# Side-chain swaps in a minibinder against a YCII-related domain

The starting design was a 70-residue minibinder that laid its single strand between strands of the target, pairing backbones on both sides, while two helices covered the neighbouring, largely nonpolar surface. The target was a YCII-related domain-containing protein from Dacrymycetaceae, possibly just one domain of it.

Target sequence: MADAAPRRAHIRPKHIAVANKRRASGQIVMGGAILDKAGNMVGSGMVLRAETEEEAWAVIKADHYWANNVWDKEKIIVRPFRINGLPQAQAKL

Starting design: SNEEGIAYVAVWKDGSPSGLSIIEVEILFLKEMIRRFKAALKKAGKSKFYEQMIKELKELLKEAEEELAQ

Here is the predicted structure of the unmutated complex.
Amino acid sequence: MADAAPRRAHIRPKHIAVANKRRASGQIVMGGAILDKAGNMVGSGMVLRAETEEEAWAVIKADHYWANNVWDKEKIIVRPFRINGLPQAQAKL
Amino acid sequence: SNEEGIAYVAVWKDGSPSGLSIIEVEILFLKEMIRRFKAALKKAGKSKFYEQMIKELKELLKEAEEELAQ
């Protein structure tokens, strides 16, 4: 694919809608675009609530940007950390 | 233990020309999240949740910076 930007712009409304839902439920604690010093987007990130790394990856892989190859699937870092006082994320049935 | 939760930092590169490694992108993200949680803590006045979040993200940042330096 020579140009991902039109594909990203086309999919962005669906990506934002899911992200807003996950923020409202508390599943995404915080996140957004990562900018360099010049203001150029160099990546994205999020702080996720998940009980296992498998669950965290399921959230990542359910993203419309994953399904549409907006980001480089080989350039992803996932790091666990412990935090007290998180309300439990609402379970999906 | 009581009330313990697990959270994850997830970071990825998208679409940009090269110039930063994924570790460097992680460092930028962690610094920005720490900044945002510090602002949230200041607005809240007192919050064990925000205090612990900042502490944990600083530990992840230190580890990422150490990895980059090697």
């Amino acid at each position: 694919m020579a140009d991902a930007a039109p594909r990203r712009a086309h999919i962005r409304p669906k990506h934002i809608a899911v992200a807003n839902k996950r923020r409202a439920s508390g599943q995404i604690v915080m996140g957004g675009a990562i900018l360099d010093k010049a203001g150029n987007m160099v990546g994205s990130g999020m702080v996720l609530r998940a009980e296992t790394e498998e669950e965290a990856w399921a959230v990542i892989k359910a993203d419309h940007y994953w399904a549409n190859n907006v980001w480089d699937k080989e350039k992803i870092i996932v790091r666990p950390f412990r935090i007290n006082g998180l309300p439990q994320a609402q379970a999906k049935l | 233990s009581n009330e313990e939760g697990i959270a994850y930092v997830a970071v990825w590169k998208d679409g940009s020309p090269s110039g930063l490694s994924i570790i460097e992108v992680e460092i930028l993200f962690l610094k920005e999240m720490i900044r945002r949680f510090k602002a949230a803590l200041k607005k809240a006045g007192k919050s064990k949740f925000y205090e612990q979040m900042i502490k944990e993200l600083k530990e992840l940042l230190k580890e990422a910076e150490e990895e980059l330096a090697q």

Binder Y8 sat in a pocket lined by target L48, A50, A56, V78 and P80. The first helix rested on target M30, I34, V47 and I77, and the second on target F81 and I83.

All structures and outcomes here were computed, not measured. Each variant was built on and compared with the incumbent, the best design up to that point.

## 1. V25A

Binder V25, in the first helix, leaned on target I34. Once V25A was made, the predicted interaction was preserved, and the incumbent stayed. Alanine only grazed I34, suggesting that this contact contributed little.

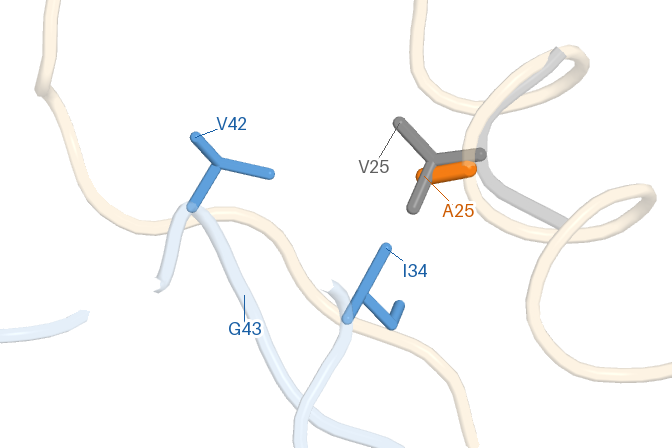
V25A, with the old side chain gray, the new one orange, and target I34, V42 and G43 blue. Here and below, any dashes link polar atoms that lie close in one sampled model; a bond that most other predictions lack is treated as absent in the text.

## 2. I22M

Binder I22, also in the first helix, lay against target K75 and I77. Due to I22M, the modelled interaction was undermined, and the swap was dropped. Methionine kept both neighbours, so the local contacts did not explain the decline. Farther away, binder E4 lost its salt bridge to target R82.

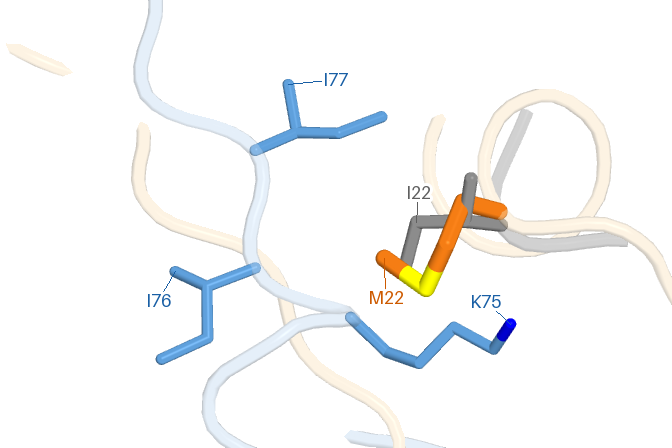
I22M beside target K75, I76 and I77.

## 3. V9S/K13H/R36I

Binder V9 in the strand touched target F81, loop residue K13 paired with target D72 and K75, and R36 in the first helix met target M30 and G31. Introducing V9S/K13H/R36I gave no real shift in predicted binding, and the incumbent stayed.

Serine lost the contact with F81 and isoleucine the hydrogen bond to G31. Backbone pairing at binder positions 9 and 13 survived, which may explain the tolerance.

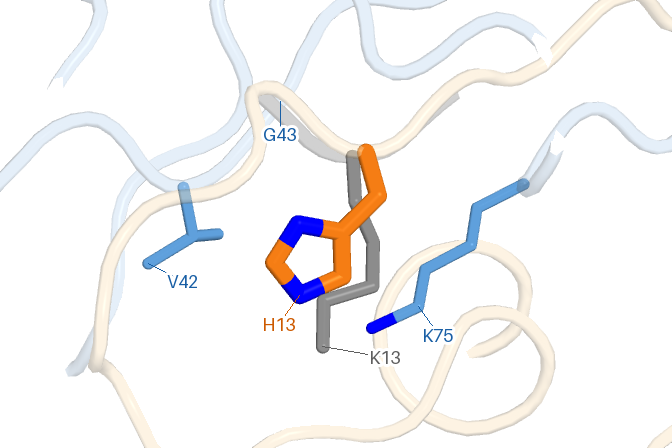
K13H with target V42, G43 and K75.

## 4. M33Y

Binder M33, in the first helix, covered target M30 and V47. Once M33Y was made, the computed interaction remained about as strong, and the swap was not kept. Tyrosine left V47 and hydrogen-bonded to the backbone of target G31 and G32 as the pose shifted. Gains and losses plausibly cancelled.

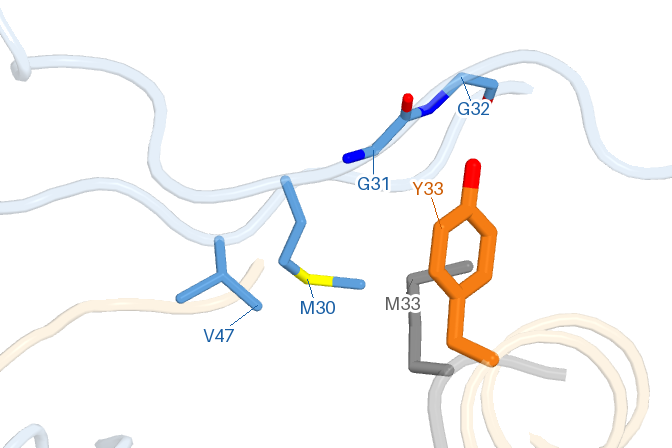
M33Y near target M30, G31, G32 and V47.

## 5. M53W

Binder M53, in the second helix, rested on target F81 and I83. Due to M53W, the predicted interaction was weakened, so methionine stayed. Tryptophan additionally reached target V29 and V47, but binder F37 lost target V29 and binder F49 lost target I83. The bulky ring probably crowded its neighbours.

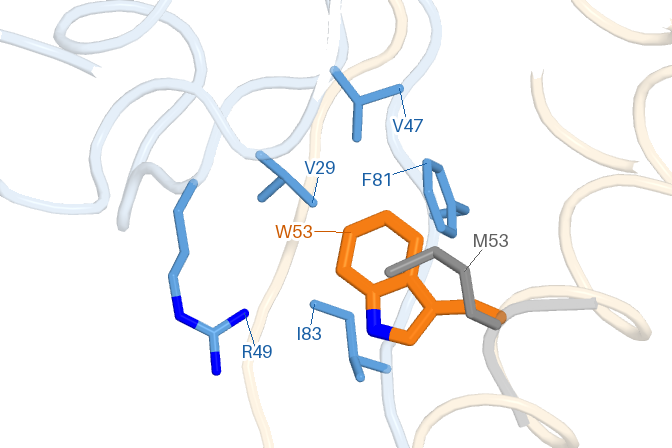
M53W among target V29, V47, R49, F81 and I83.

## 6. D14N

Binder D14, in the loop after the strand, touched target W71. Introducing D14N left expected binding about level, and the incumbent stayed. Asparagine hydrogen-bonded to the backbone of target M41 and V42, while binder K13 lost its bond to target D72, apparently an even trade.

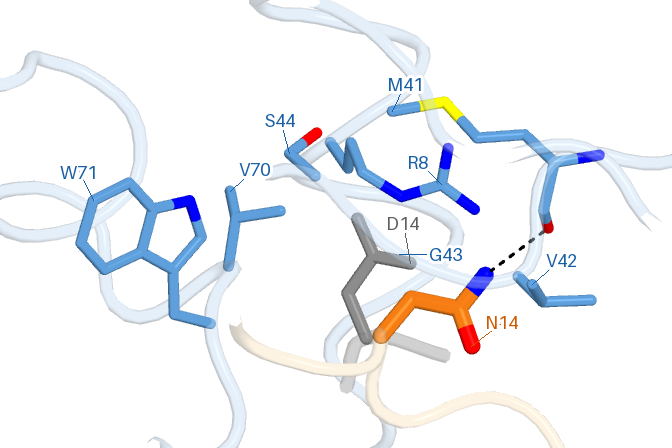
D14N with target M41, V42 and W71 among its surroundings.

## 7. I6F/A7V/Y8T

In the binder strand, I6 only brushed the target, A7 paired with target F81, and Y8 filled the pocket by target A56. Once I6F/A7V/Y8T was made, the predicted interaction was strengthened, and this variant became the incumbent.

The strand's register, its alignment with the target strands, moved by two residues. Binder F6 took over the pocket and the pairing with target L48, V7 paired with target R79, and T8 with target M46. An aromatic ring at position 6 may have favored this alignment, though no swap was tested alone.

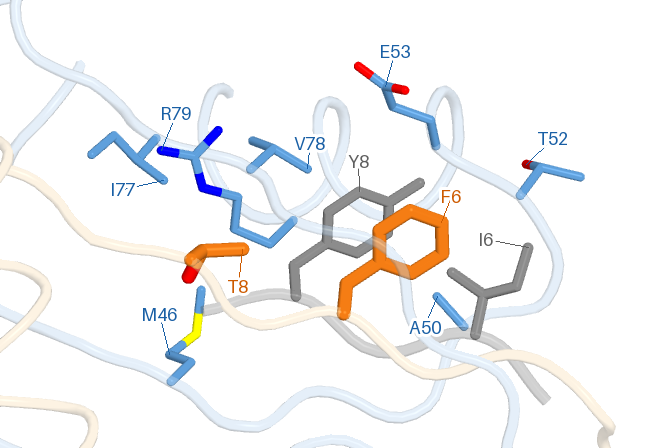
Y8T and I6F near target M46, A50, E53 and V78, with the old binder laid onto the new pose.

## 8. D14I

Binder D14 now hydrogen-bonded to the backbone of target D3 and A4, despite sharing D3's negative charge. Due to D14I, the modelled interaction was undermined, and aspartate stayed.

Isoleucine moved to target V42, and binder G5 returned from target F81 to I83, its original partner. The polar loop contacts may have helped hold the new register.

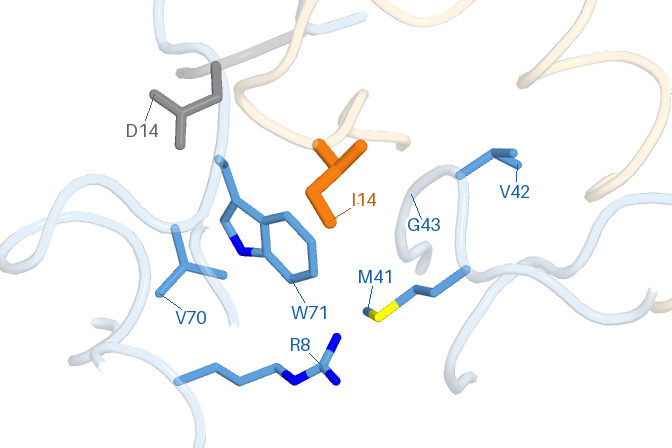
D14I near target M41, V42 and W71, with the old binder superimposed on the new pose.

## 9. E4G/A10M/F49L

Binder strand residues E4 and A10 touched target E51 and W71 respectively, and F49 in the second helix covered target I83, L86 and P87. Introducing E4G/A10M/F49L brought no clear shift in predicted binding, and none was kept.

Glycine paired with target A50, and methionine extended to target M46, I60 and I76, but leucine retained only target I83. Added burial in one place may have offset a loss in another.

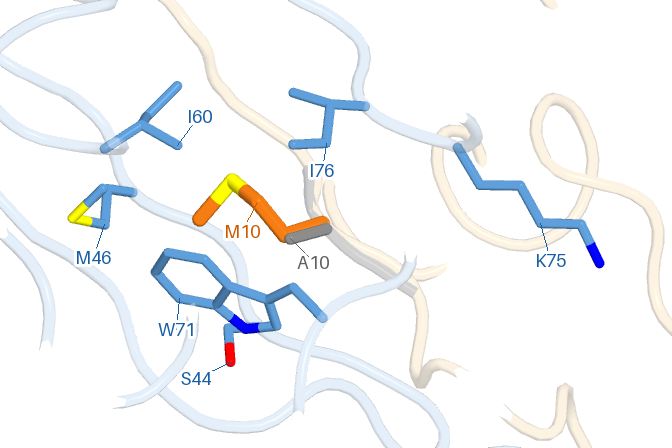
A10M among target S44, M46, I60, W71 and I76.

## 10. A10V

Binder A10 paired with target S44 and touched target W71. Once A10V was made, the computed interaction was preserved, and the incumbent stayed. Valine kept both contacts and added target I76, suggesting room for a larger side chain but little reward.

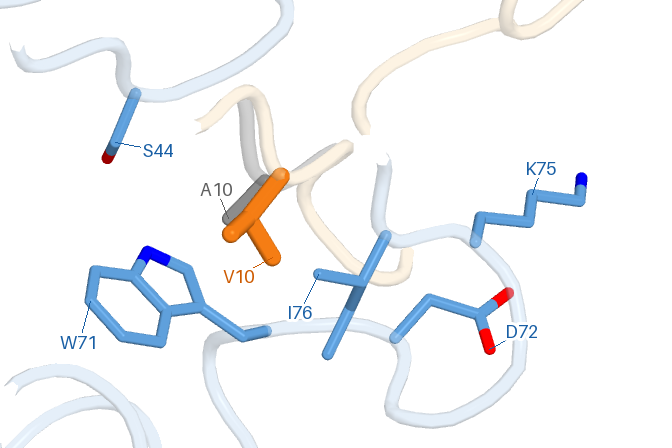
A10V beside target S44, W71 and I76.

## 11. D14N/E26A/F29Q

Binder D14 lay against target D3 and A4. In the first helix, E26 formed a salt bridge with target R79, and F29 spanned target G31, I34, G45, M46 and V47. Due to D14N/E26A/F29Q, the predicted interaction was severely undermined, and the variant was discarded.

Asparagine kept only D3, alanine lost the salt bridge, and glutamine reached just I34 and G45. Removing a charge pair and putting an amide on a nonpolar patch were both likely costs, but their shares could not be separated.

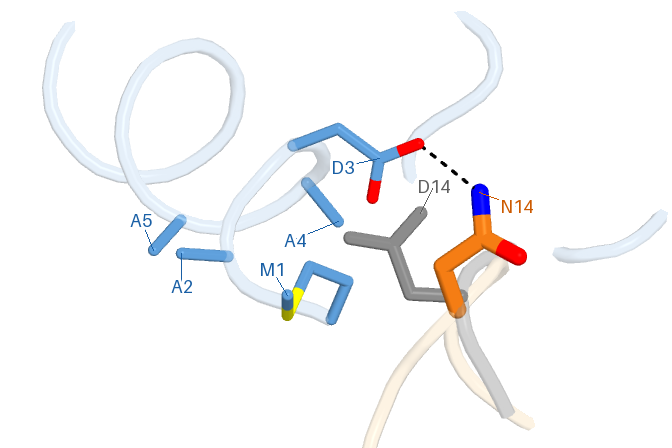
D14N beside target A2, D3, A4 and A5.

## 12. S1R/D14P/Q52R

Binder S1, at the strand's tip, grazed target G85, D14 held target D3 and A4, and Q52 in the second helix brushed target R82. Introducing S1R/D14P/Q52R gave a decline in expected binding, and the incumbent stayed.

Binder R1 found no lasting partner, P14 touched target A4, V70, W71 and D72, and R52 met target I83 and N84. The strand lost backbone bonds to target F81 and I83, which perhaps outweighed the new contacts.

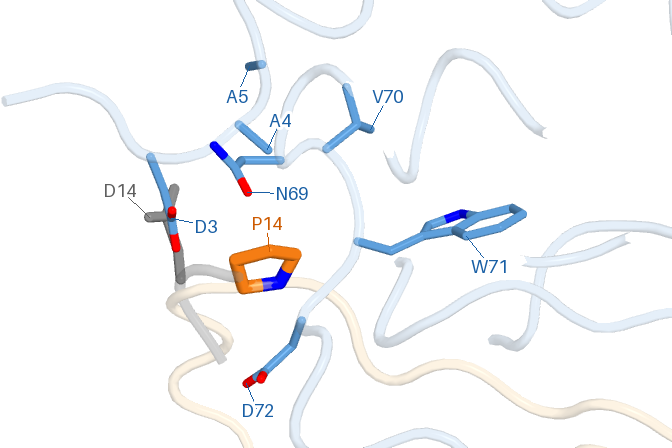
D14P with target A4, V70, W71 and D72.

## 13. T8M

Binder T8 paired with target M46 and touched target I60. Once T8M was made, the modelled interaction was strengthened, making this variant the incumbent.

Methionine kept those contacts and extended to target W71 and I76. Its long, flexible, nonpolar side chain probably filled this hydrophobic hollow better than short, polar threonine.

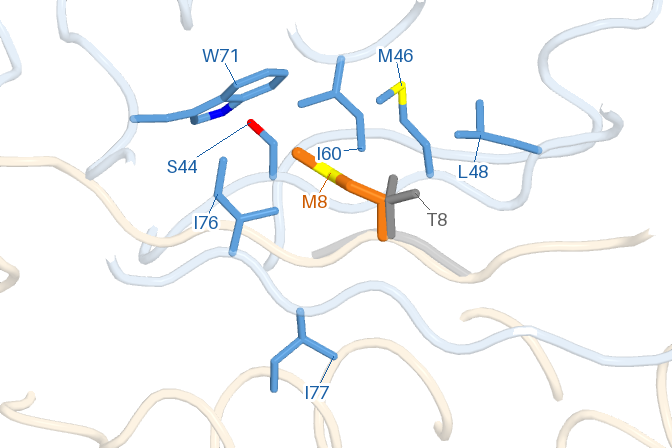
T8M among target M46, I60, W71 and I76.

## 14. F6Q/S47N/E56Q

Binder F6 occupied the pocket by target A56, and loop residue S47 had no stable partner. Binder E56, in the second helix, touched target F81 and formed a salt bridge with target R82. Due to F6Q/S47N/E56Q, the predicted interaction was greatly weakened, and all three were dropped.

Binder Q6 left the pocket, N47 stayed free, and Q56 lost the salt bridge. The strand slipped back, pairing binder M8 with target L48. Loss of the aromatic anchor was a likely cause, although it was not isolated.

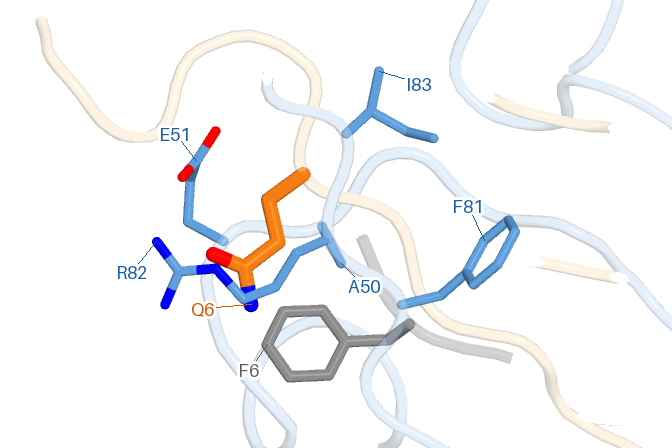
F6Q near target A50, E51, F81, R82 and I83, with the old binder laid onto the new pose.

## 15. E3M/R36L/E56A

Binder E3, in the strand, formed a salt bridge with target R49, as E56 did with target R82, while binder R36 met target M30 and G31. Introducing E3M/R36L/E56A gave an improvement in predicted binding and a new incumbent.

Binder M3 lay against target R49, F81 and I83 and paired with I83, while binder S1 gained backbone bonds to target G85 and L86. Binder L36 and A56 kept target M30 and F81 respectively. Nonpolar burial and longer strand pairing apparently outweighed the lost polar contacts, though the credit belonged to the set.

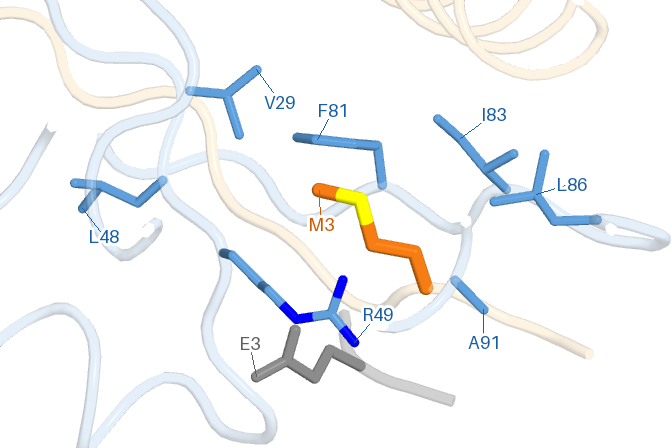
E3M among target R49, F81, I83 and L86.

## 16. V7L/F29V/F37M

Binder V7 touched target F81. In the first helix, F29 covered the patch around target I34 and V47, and F37 rested on target V29 and M30. Once V7L/F29V/F37M was made, the computed interaction was undermined, and the incumbent stayed.

Leucine's side chain moved from target F81 to R79, valine retained only target I34 and G45, and methionine lost target V29. Thinner coverage of the nonpolar face probably contributed.

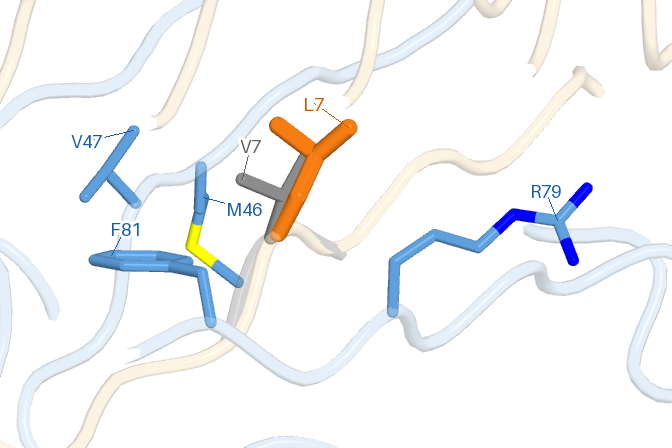
V7L beside target M46, V47, R79 and F81.

## The final design and what the target wants

Variant 15 was the best overall, with a confidently modelled interface and predicted binding far better than the start. It carried E3M/I6F/A7V/Y8M/R36L/E56A.

Final design: SNMEGFVMVAVWKDGSPSGLSIIEVEILFLKEMIRLFKAALKKAGKSKFYEQMIKALKELLKEAEEELAQ

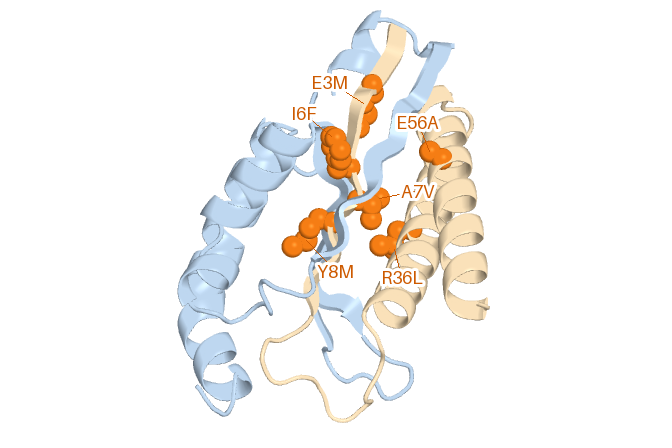
The final complex, with the target pale blue, the binder pale orange, and side chains that differ from the start as orange spheres.

The predictions favored a binder strand paired along both edges, with an aromatic ring at position 6 in the pocket by target A56, V78 and P80. They favored methionine at position 8, reaching target M46, I60, W71 and I76, the only gain traced to a single swap. Methionine at 3 and valine at 7, both against target F81, arrived within favorable combinations.

On the helices, the predictions favored broad nonpolar coverage from binder F29, F37 and M53, with I22 against target I77 and E26 opposite target R79. Support for F29, F37 and E26 came only from combined swaps. Binder positions 10, 25 and 33 tolerated the changes tried.

The predictions argued against polar replacements for binder F6 or F29, tryptophan at 53 and methionine at 22. Once the strand had moved, every variant replacing binder D14 also fared worse. Extra contacts alone did not ensure a gain, particularly when strand pairing or neighbouring side chains were disturbed.